# A nanobody against 6-carboxy-5,6,7,8-tetrahydropterin synthase

The target was bacterial 6-carboxy-5,6,7,8-tetrahydropterin synthase.

Target sequence: MYRLGMRRKFSARHHLIGGDWGDENVEHSHNYQLELILEKKELDQHGFLVDIVEVEHHLDEVTAVFQGQYLNTLAAFEGINPSIERLANVIHDIFTKRLESFQLEALTVTIWEDDIAWTSYRATL

Starting nanobody, numbered sequentially along the chain: QVQLQESGGGLVQPGGSLRLSCAASGSSISGYALGWYRQPPGKQREWVATIFSDDLILYADSVKGRFAISRDNAKNTVYLQMNDLKPEDTAVYYCNAYYNKKYSWGQGTQVTVSS

Folding the sequences together gives this model.
């Protein structure tokens, strides 16, 4: 199966609820890195998995919404912590809908909250 | 470069409704991601709603179920229908447009929710 990966960075703010998380209980910001991995069995008639420019457009639009956001105010995070695990799932749902016409075999969203820690959500489509 | 102008703001009682319009000129909004932001008195500008170029819609938690964003490409206009307005909705409302890594912003329209 062929794989195409693309990355974007964005900054967003949040705080954690429902426990004693120290500094995480107060609004703070992170520089996130978002990676999409698109998987398909076949290439198009030109030998490409997808149109990279089109995927870049989708990636840029979605990250533009999250850039500078206070994640706790997003409807998808109502009453829950905007952990990178949940953020990856929320973003995966958005891209599943936006990339539906690409007929992907699988989609993976990976989020880094720093240079060390990451989470990933992958689903077959 | 698209130019944006908001209209439809005003004074309204709690529980009332307003419809904001954002007229675009200089370029078609077809293919743009369009959004509404607001700046409450003494606070930073905050996101309200976005309609993506493919018409997928996202809302801020505070307005979900009360506000509806829509677009009319033929009229080159984006709308924000605001229902069940609360004093907390008092703000200057801005529309914006995003295309090809560039943002365009309107000048804003005042919405005041007061008894």
């Amino acid at each position: 199966m062929y794989r195409l990966g693309m990355r974007r960075k964005f900054s967003a703010r949040h705080h954690l609820i429902g426990g004693d998380w120290g500094d995480e209980n107060v609004e703070h910001s992170h520089n996130y890195q978002l990676e999409l991995i698109l998987e398909k069995k076949e290439l198009d008639q030109h030998g490409f998995l997808v149109d990279i420019v089109e995927v870049e457009h989708h990636l840029d639009e979605v990250t533009a919404v999250f850039q500078g956001q206070y994640l706790n105010t997003l409807a998808a995070f109502e009453g829950i912590n905007p952990s990178i695990e949940r953020l990856a799932n929320v973003i995966h749902d958005i891209f599943t809908k936006r990339l539906e016409s690409f007929q992907l075999e699988a989609l993976t969203v990976t989020i880094w909250e720093d240079d060390i820690a990451w989470t990933s959500y992958r689903a077959t489509l | 470069q698209v130019q944006l102008q908001e209209s439809g703001g005003g004074l309204v009682q709690p529980g009332g409704s307003l419809r904001l319009s954002c007229a675009a000129s200089g370029s078609s909004i077809s293919g743009y991601a369009l959004g509404w932001y607001r700046q409450p008195p003494g606070k930073q500008r905050e996101w309200v709603a976005t309609i993506f170029s493919d018409d997928l819609i996202l809302y801020a938690d505070s307005v979900k179920g009360r506000f509806a964003i829509s677009r009319d490409n033929a009229k080159n206009t984006v709308y924000l229908q605001m229902n069940d307005l609360k004093p907390e909705d008092t703000a200057v409302y801005y529309c914006n447009a995003y295309y090809n890594k560039k943002y365009s912003w309107g000048q804003g329209t005042q919405v005041t929710v007061s008894s």

All structures and binding outcomes here were predicted by computation, and none was measured in an experiment.

## S53->L

Where S53->L was made, the binder's predicted affinity slipped. In CDR2 of the starting design, S53 hydrogen-bonded to target H57 and E61. Leucine has no hydroxyl to offer these polar partners, which may explain why the variant could not be placed reliably on the target. The starting design remained the incumbent.

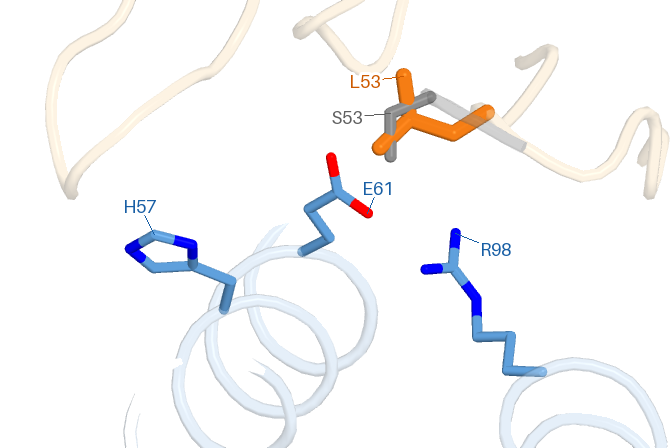
S53->L near target H57, E61 and R98, with the old side chain gray, the new one orange and target residues blue. Dashes in these pictures mark polar contacts in a single prediction; the text counts only contacts that most of the models share.

## G31->P

The bottom line on G31->P was poorer predicted binding. This CDR1 glycine only grazed target H57 and E61, yet the proline variant had no dependable pose. Proline restricts the backbone and may have distorted the loop, so glycine stayed.

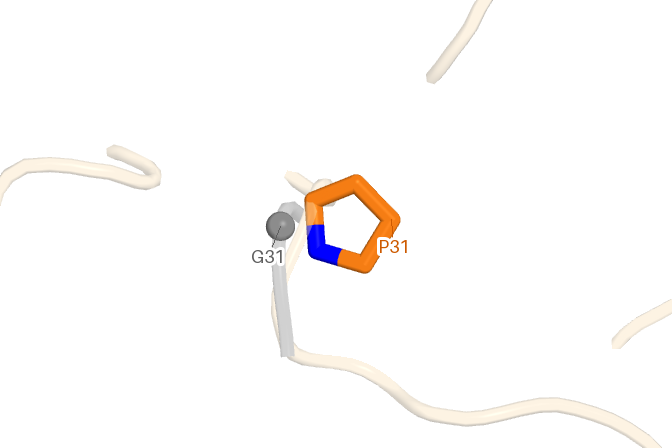
G31->P, with no target residue near enough to be drawn.

## Y98->F

Y98->F was predicted to benefit binding relative to the incumbent. Both rings lay against target D60, E61 and A64 from CDR3, so the contacts did not explain the gain. The tyrosine hydroxyl may have been costly to strip of water without a good partner. The change was carried forward.

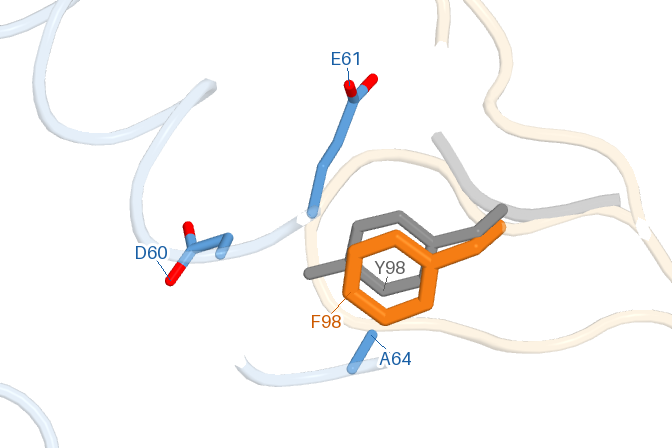
Y98->F beside target D60, E61 and A64.

## F98->R

The F98->R variant's computed affinity sank far below the incumbent's. Arginine might seem a natural partner for target D60 and E61, but no credible complex emerged. The site apparently valued the packing of a flat ring above an opposite charge, and phenylalanine was retained.

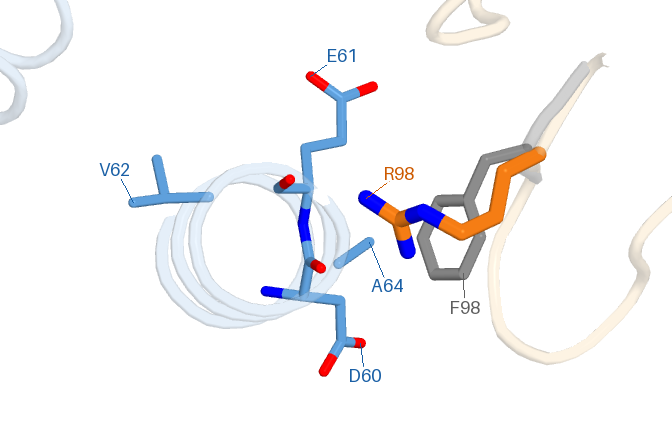
F98->R laid onto the earlier design's pose, with target D60, E61, V62 and A64.

## L56->M

L56->M on the binder left predicted binding about level with the incumbent. The CDR2 leucine rested on target R98, while methionine also reached I94 and K97. Its wider reach may have been offset by the cost of ordering a flexible chain. Leucine stayed.

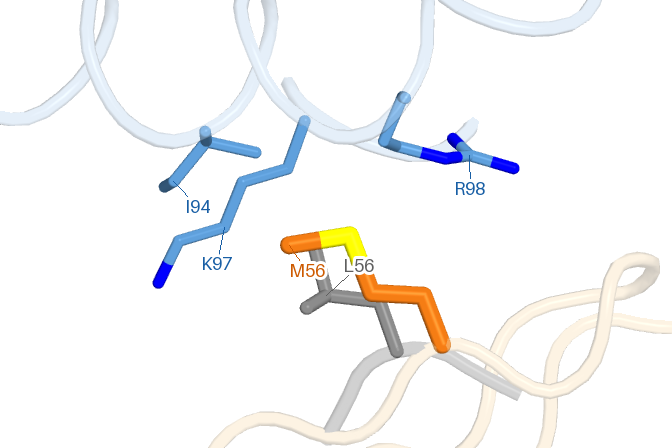
L56->M beside target I94, K97 and R98.

## D54->S

Where D54->S was made, modelled affinity fell steeply. D54 in CDR2 formed a salt bridge with target R98, which neutral serine could not reproduce. The variant had no reliable pose, suggesting that the charge pair helped anchor the binder, and it was discarded.

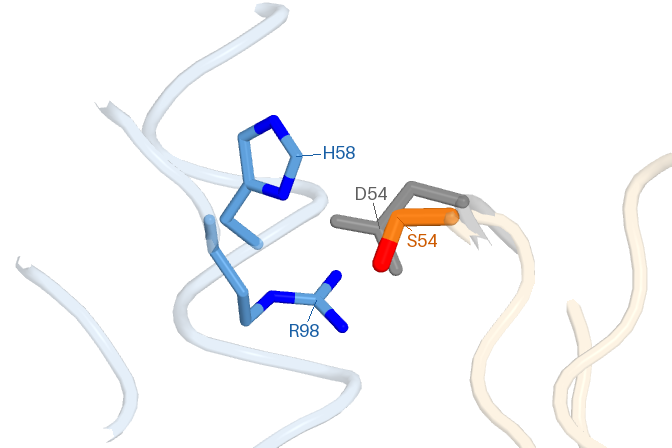
D54->S near target H58 and R98.

## A33->M

For A33->M, the bottom line was improved predicted binding. The CDR1 alanine touched only target E61, whereas methionine extended to A64 and V65 as well. Binder F52 also gained contact with target I94. The longer nonpolar chain probably filled spare room against the helix, and this variant became the incumbent.

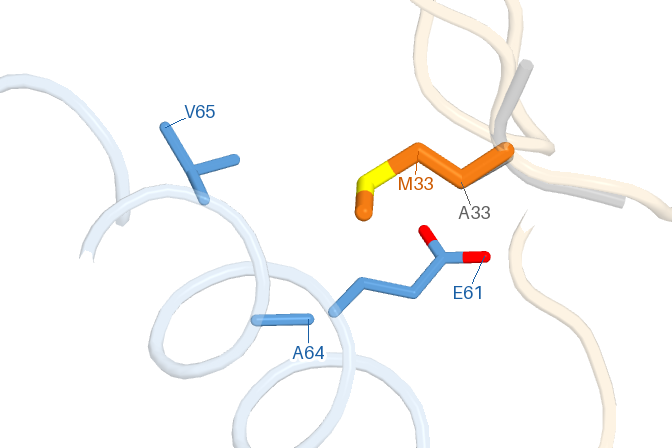
A33->M beside target E61, A64 and V65.

## Y103->V

Y103->V was predicted to be roughly neutral for binding. The CDR3 tyrosine lay against target A64, while valine made no lasting contact, and binder E46 picked up target T73. Either the tyrosine contact was worth little or the new one compensated for it. The change was not kept.

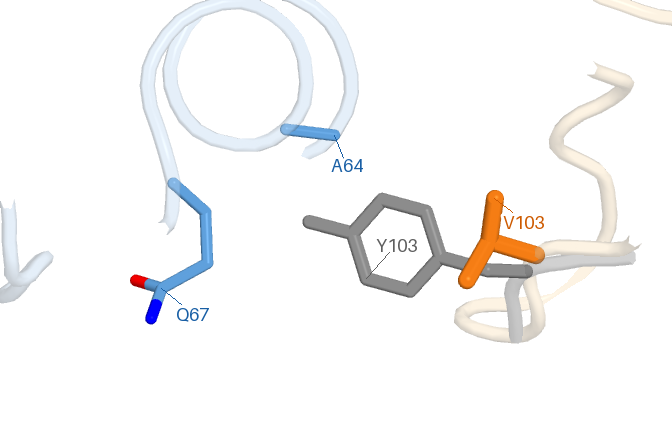
Y103->V near target A64 and Q67.

## F98->M

The F98->M variant's predicted affinity dropped below the incumbent's. Of the ring's three target partners, D60, E61 and A64, methionine kept only E61, and binder Y37 lost touch with target Q69. A slender chain seemed unable to cover the same surface, so phenylalanine remained.

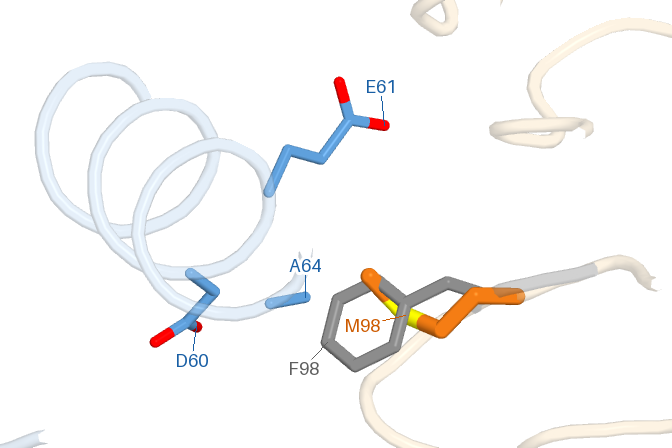
F98->M near target D60, E61 and A64.

## L58->M

With L58->M on the binder, computed binding stayed about flat. Leucine and methionine both met target I94 from CDR2, and their similar size and nonpolar character probably made them interchangeable there. The incumbent stood.

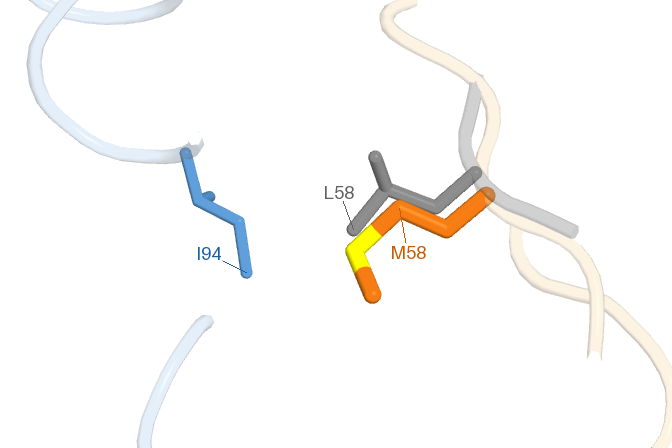
L58->M beside target I94.

## T50->I

Where T50->I was made, predicted affinity was essentially preserved. Both side chains at this CDR2 position leaned on target V65. Both also branch at the beta carbon, suggesting that shape mattered more than the threonine hydroxyl. With nothing gained, threonine stayed.

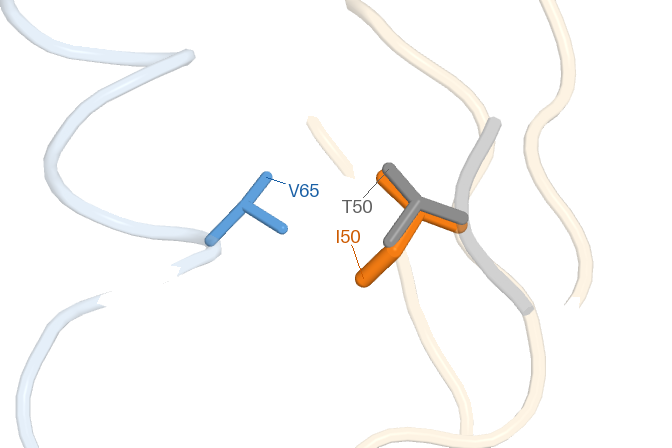
T50->I beside target V65.

## Y103->H

Y103->H came down to improved predicted binding. Histidine merely brushed target A64, where tyrosine had packed, and binder Y37 lost its contact with target Q69. These contacts did not account for the gain. Nor did smaller size alone, since valine had been neutral. The change was carried forward alongside M33 and F98.

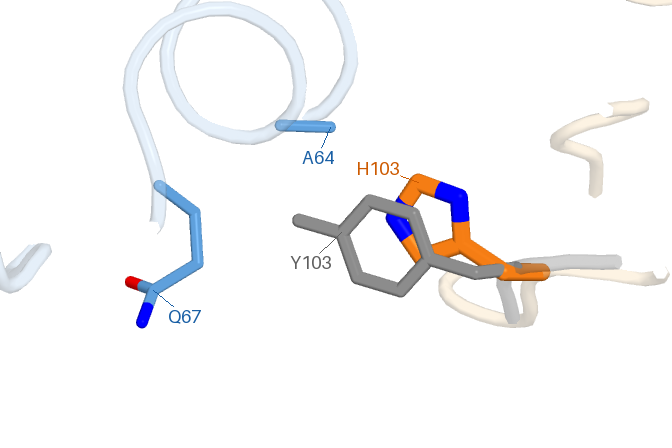
Y103->H near target A64 and Q67.

## D54->T

D54->T was predicted to be strongly detrimental relative to the incumbent. The salt bridge to target R98 vanished, and threonine only skimmed that residue and target H58. Binder S53 lost its hydrogen bond to target H57, while binder L56 and L58 came away from target R98 and I94, respectively.

Binder K64 gained contact with target A75, but the wider loosening suggested that the aspartate held much of CDR2 in place. It was retained.

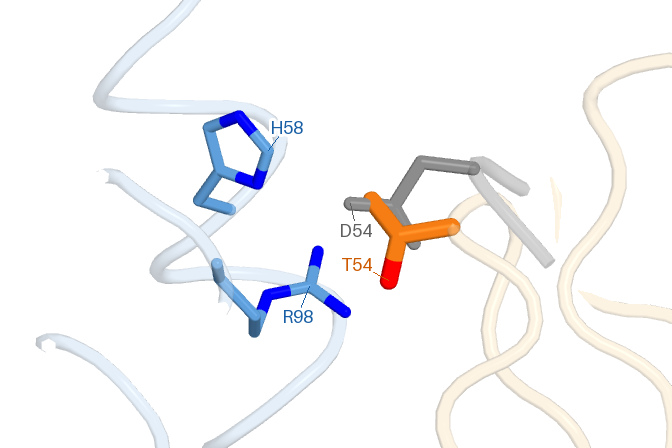
D54->T near target H58 and R98.

## D54->E

The D54->E variant's modelled affinity fell far below the incumbent's. Glutamate kept the negative charge that had paired with target R98, yet no trustworthy pose was found. Its extra methylene probably misplaced the carboxylate. Together with serine and threonine, this implied a need for both the charge and the length of aspartate, which stayed.

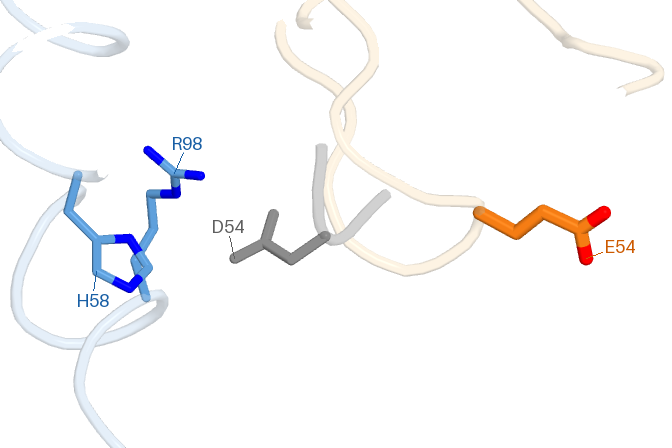
D54->E laid onto the earlier design's pose, with target H58 and R98.

## F98->I

F98->I on the binder sent predicted binding sharply down. The ring's packing against target D60, E61 and A64 gave way to an uncertain placement of the whole binder. Isoleucine is hydrophobic, but its short, branched shape was probably a poor substitute for a flat face. The incumbent was unchanged.

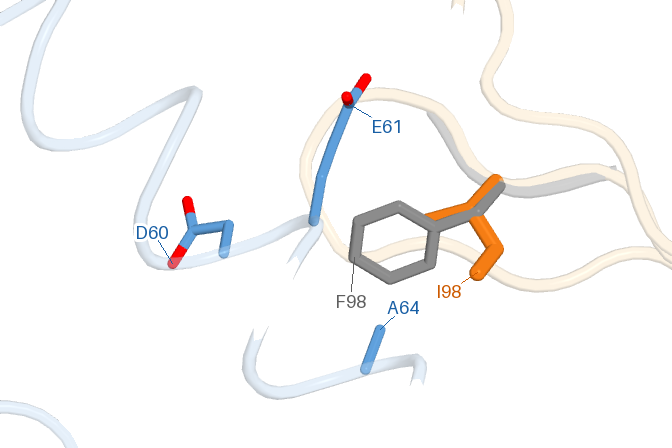
F98->I laid onto the earlier design's pose, with target D60, E61 and A64.

## F98->L

Where F98->L was made, computed affinity again dropped steeply. Leucine made only glancing contact with target D60 and A64 and none with E61, and binder M33 lost target V65. The ring may therefore have supported neighboring packing as well as its own. Phenylalanine was kept, every nonaromatic replacement having fared worse.

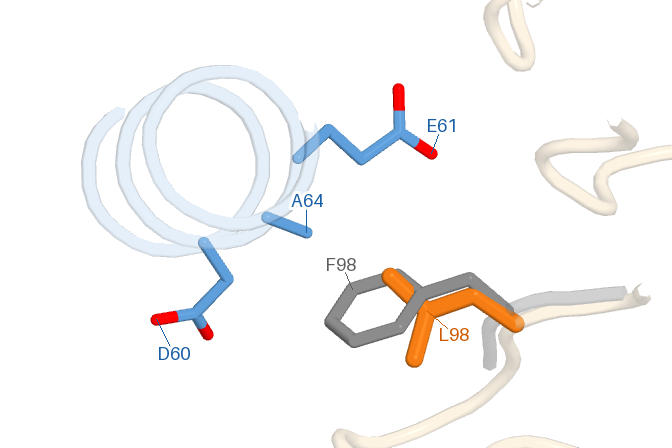
F98->L near target D60, E61 and A64.

## K101->F

The bottom line on K101->F was much poorer predicted binding. The CDR3 lysine touched target D60 and sat near the like charge of target R8. Phenylalanine removed that apparent repulsion and still touched D60, so the contacts alone did not explain the loss. Lysine's charge may have suited the acidic D60, or its polarity the surrounding water. Lysine stayed.

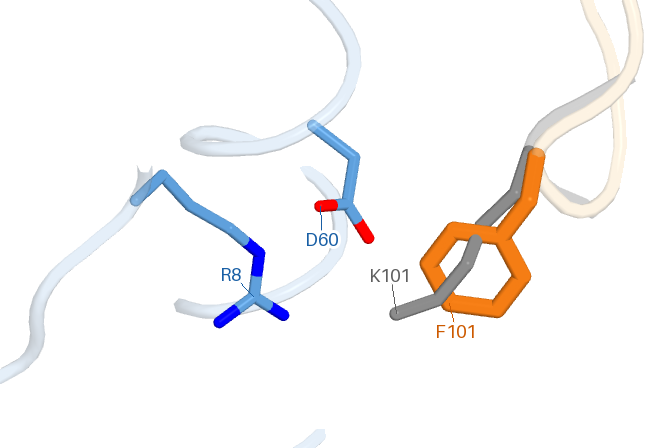
K101->F near target R8 and D60.

## L58->V

L58->V was predicted to be detrimental to binding, although valine still touched target I94. Elsewhere, target Q69 exchanged binder W47 for Y37, binder H103 settled against target A64, and binder K101 moved away from target R8. Since methionine had been tolerated, the shorter valine may have reached I94 only by shifting the binder. Leucine was retained.

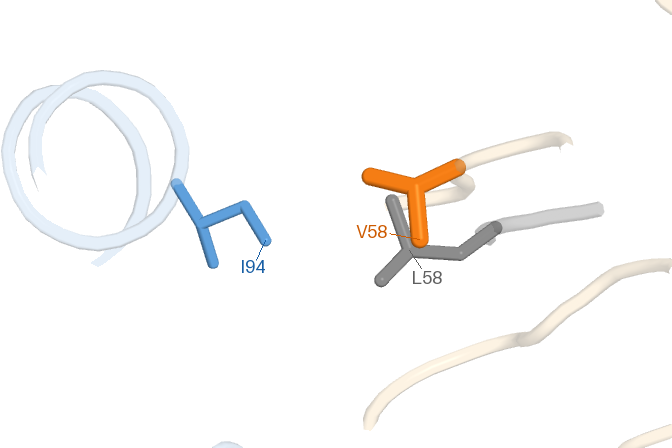
L58->V beside target I94.

## The final design

The best design combined Y98->F, A33->M and Y103->H. It was predicted to bind far better than the starting nanobody, with moderate confidence in the modelled interface.

Final sequence: QVQLQESGGGLVQPGGSLRLSCAASGSSISGYMLGWYRQPPGKQREWVATIFSDDLILYADSVKGRFAISRDNAKNTVYLQMNDLKPEDTAVYYCNAFYNKKHSWGQGTQVTVSS

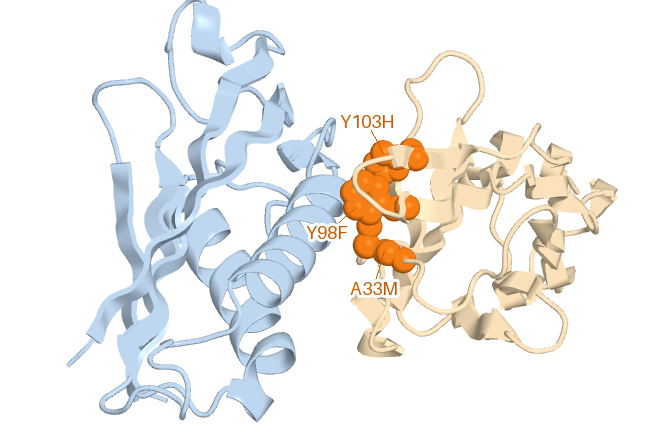
The whole final complex, with the target pale blue, the binder pale orange and side chains that differ from the start as orange spheres.

## What this target wants from a binder

The predictions favored a binder that covered the target's helical surface from H57 to V65 and from I94 to R98. Its polar anchors were in CDR2: serine at 53, hydrogen-bonding to target H57 and E61, and aspartate at 54, pairing with target R98.

For packing, they favored an aromatic ring at binder 98, preferably phenylalanine, against target D60, E61 and A64, and methionine at 33 against target E61 and V65. Binder F52 spanned both helical stretches and W47 met target V65 and Q69, though neither was varied. Leucine or methionine served at binder 56 and 58, and threonine or isoleucine at 50. Histidine was preferred at 103, for reasons the contacts left unclear.

The predictions argued against replacing binder D54, even with glutamate, and against nonaromatic residues at 98. They also disfavored leucine at 53, proline at 31, valine at 58 and phenylalanine in place of K101, despite that lysine's proximity to a like charge.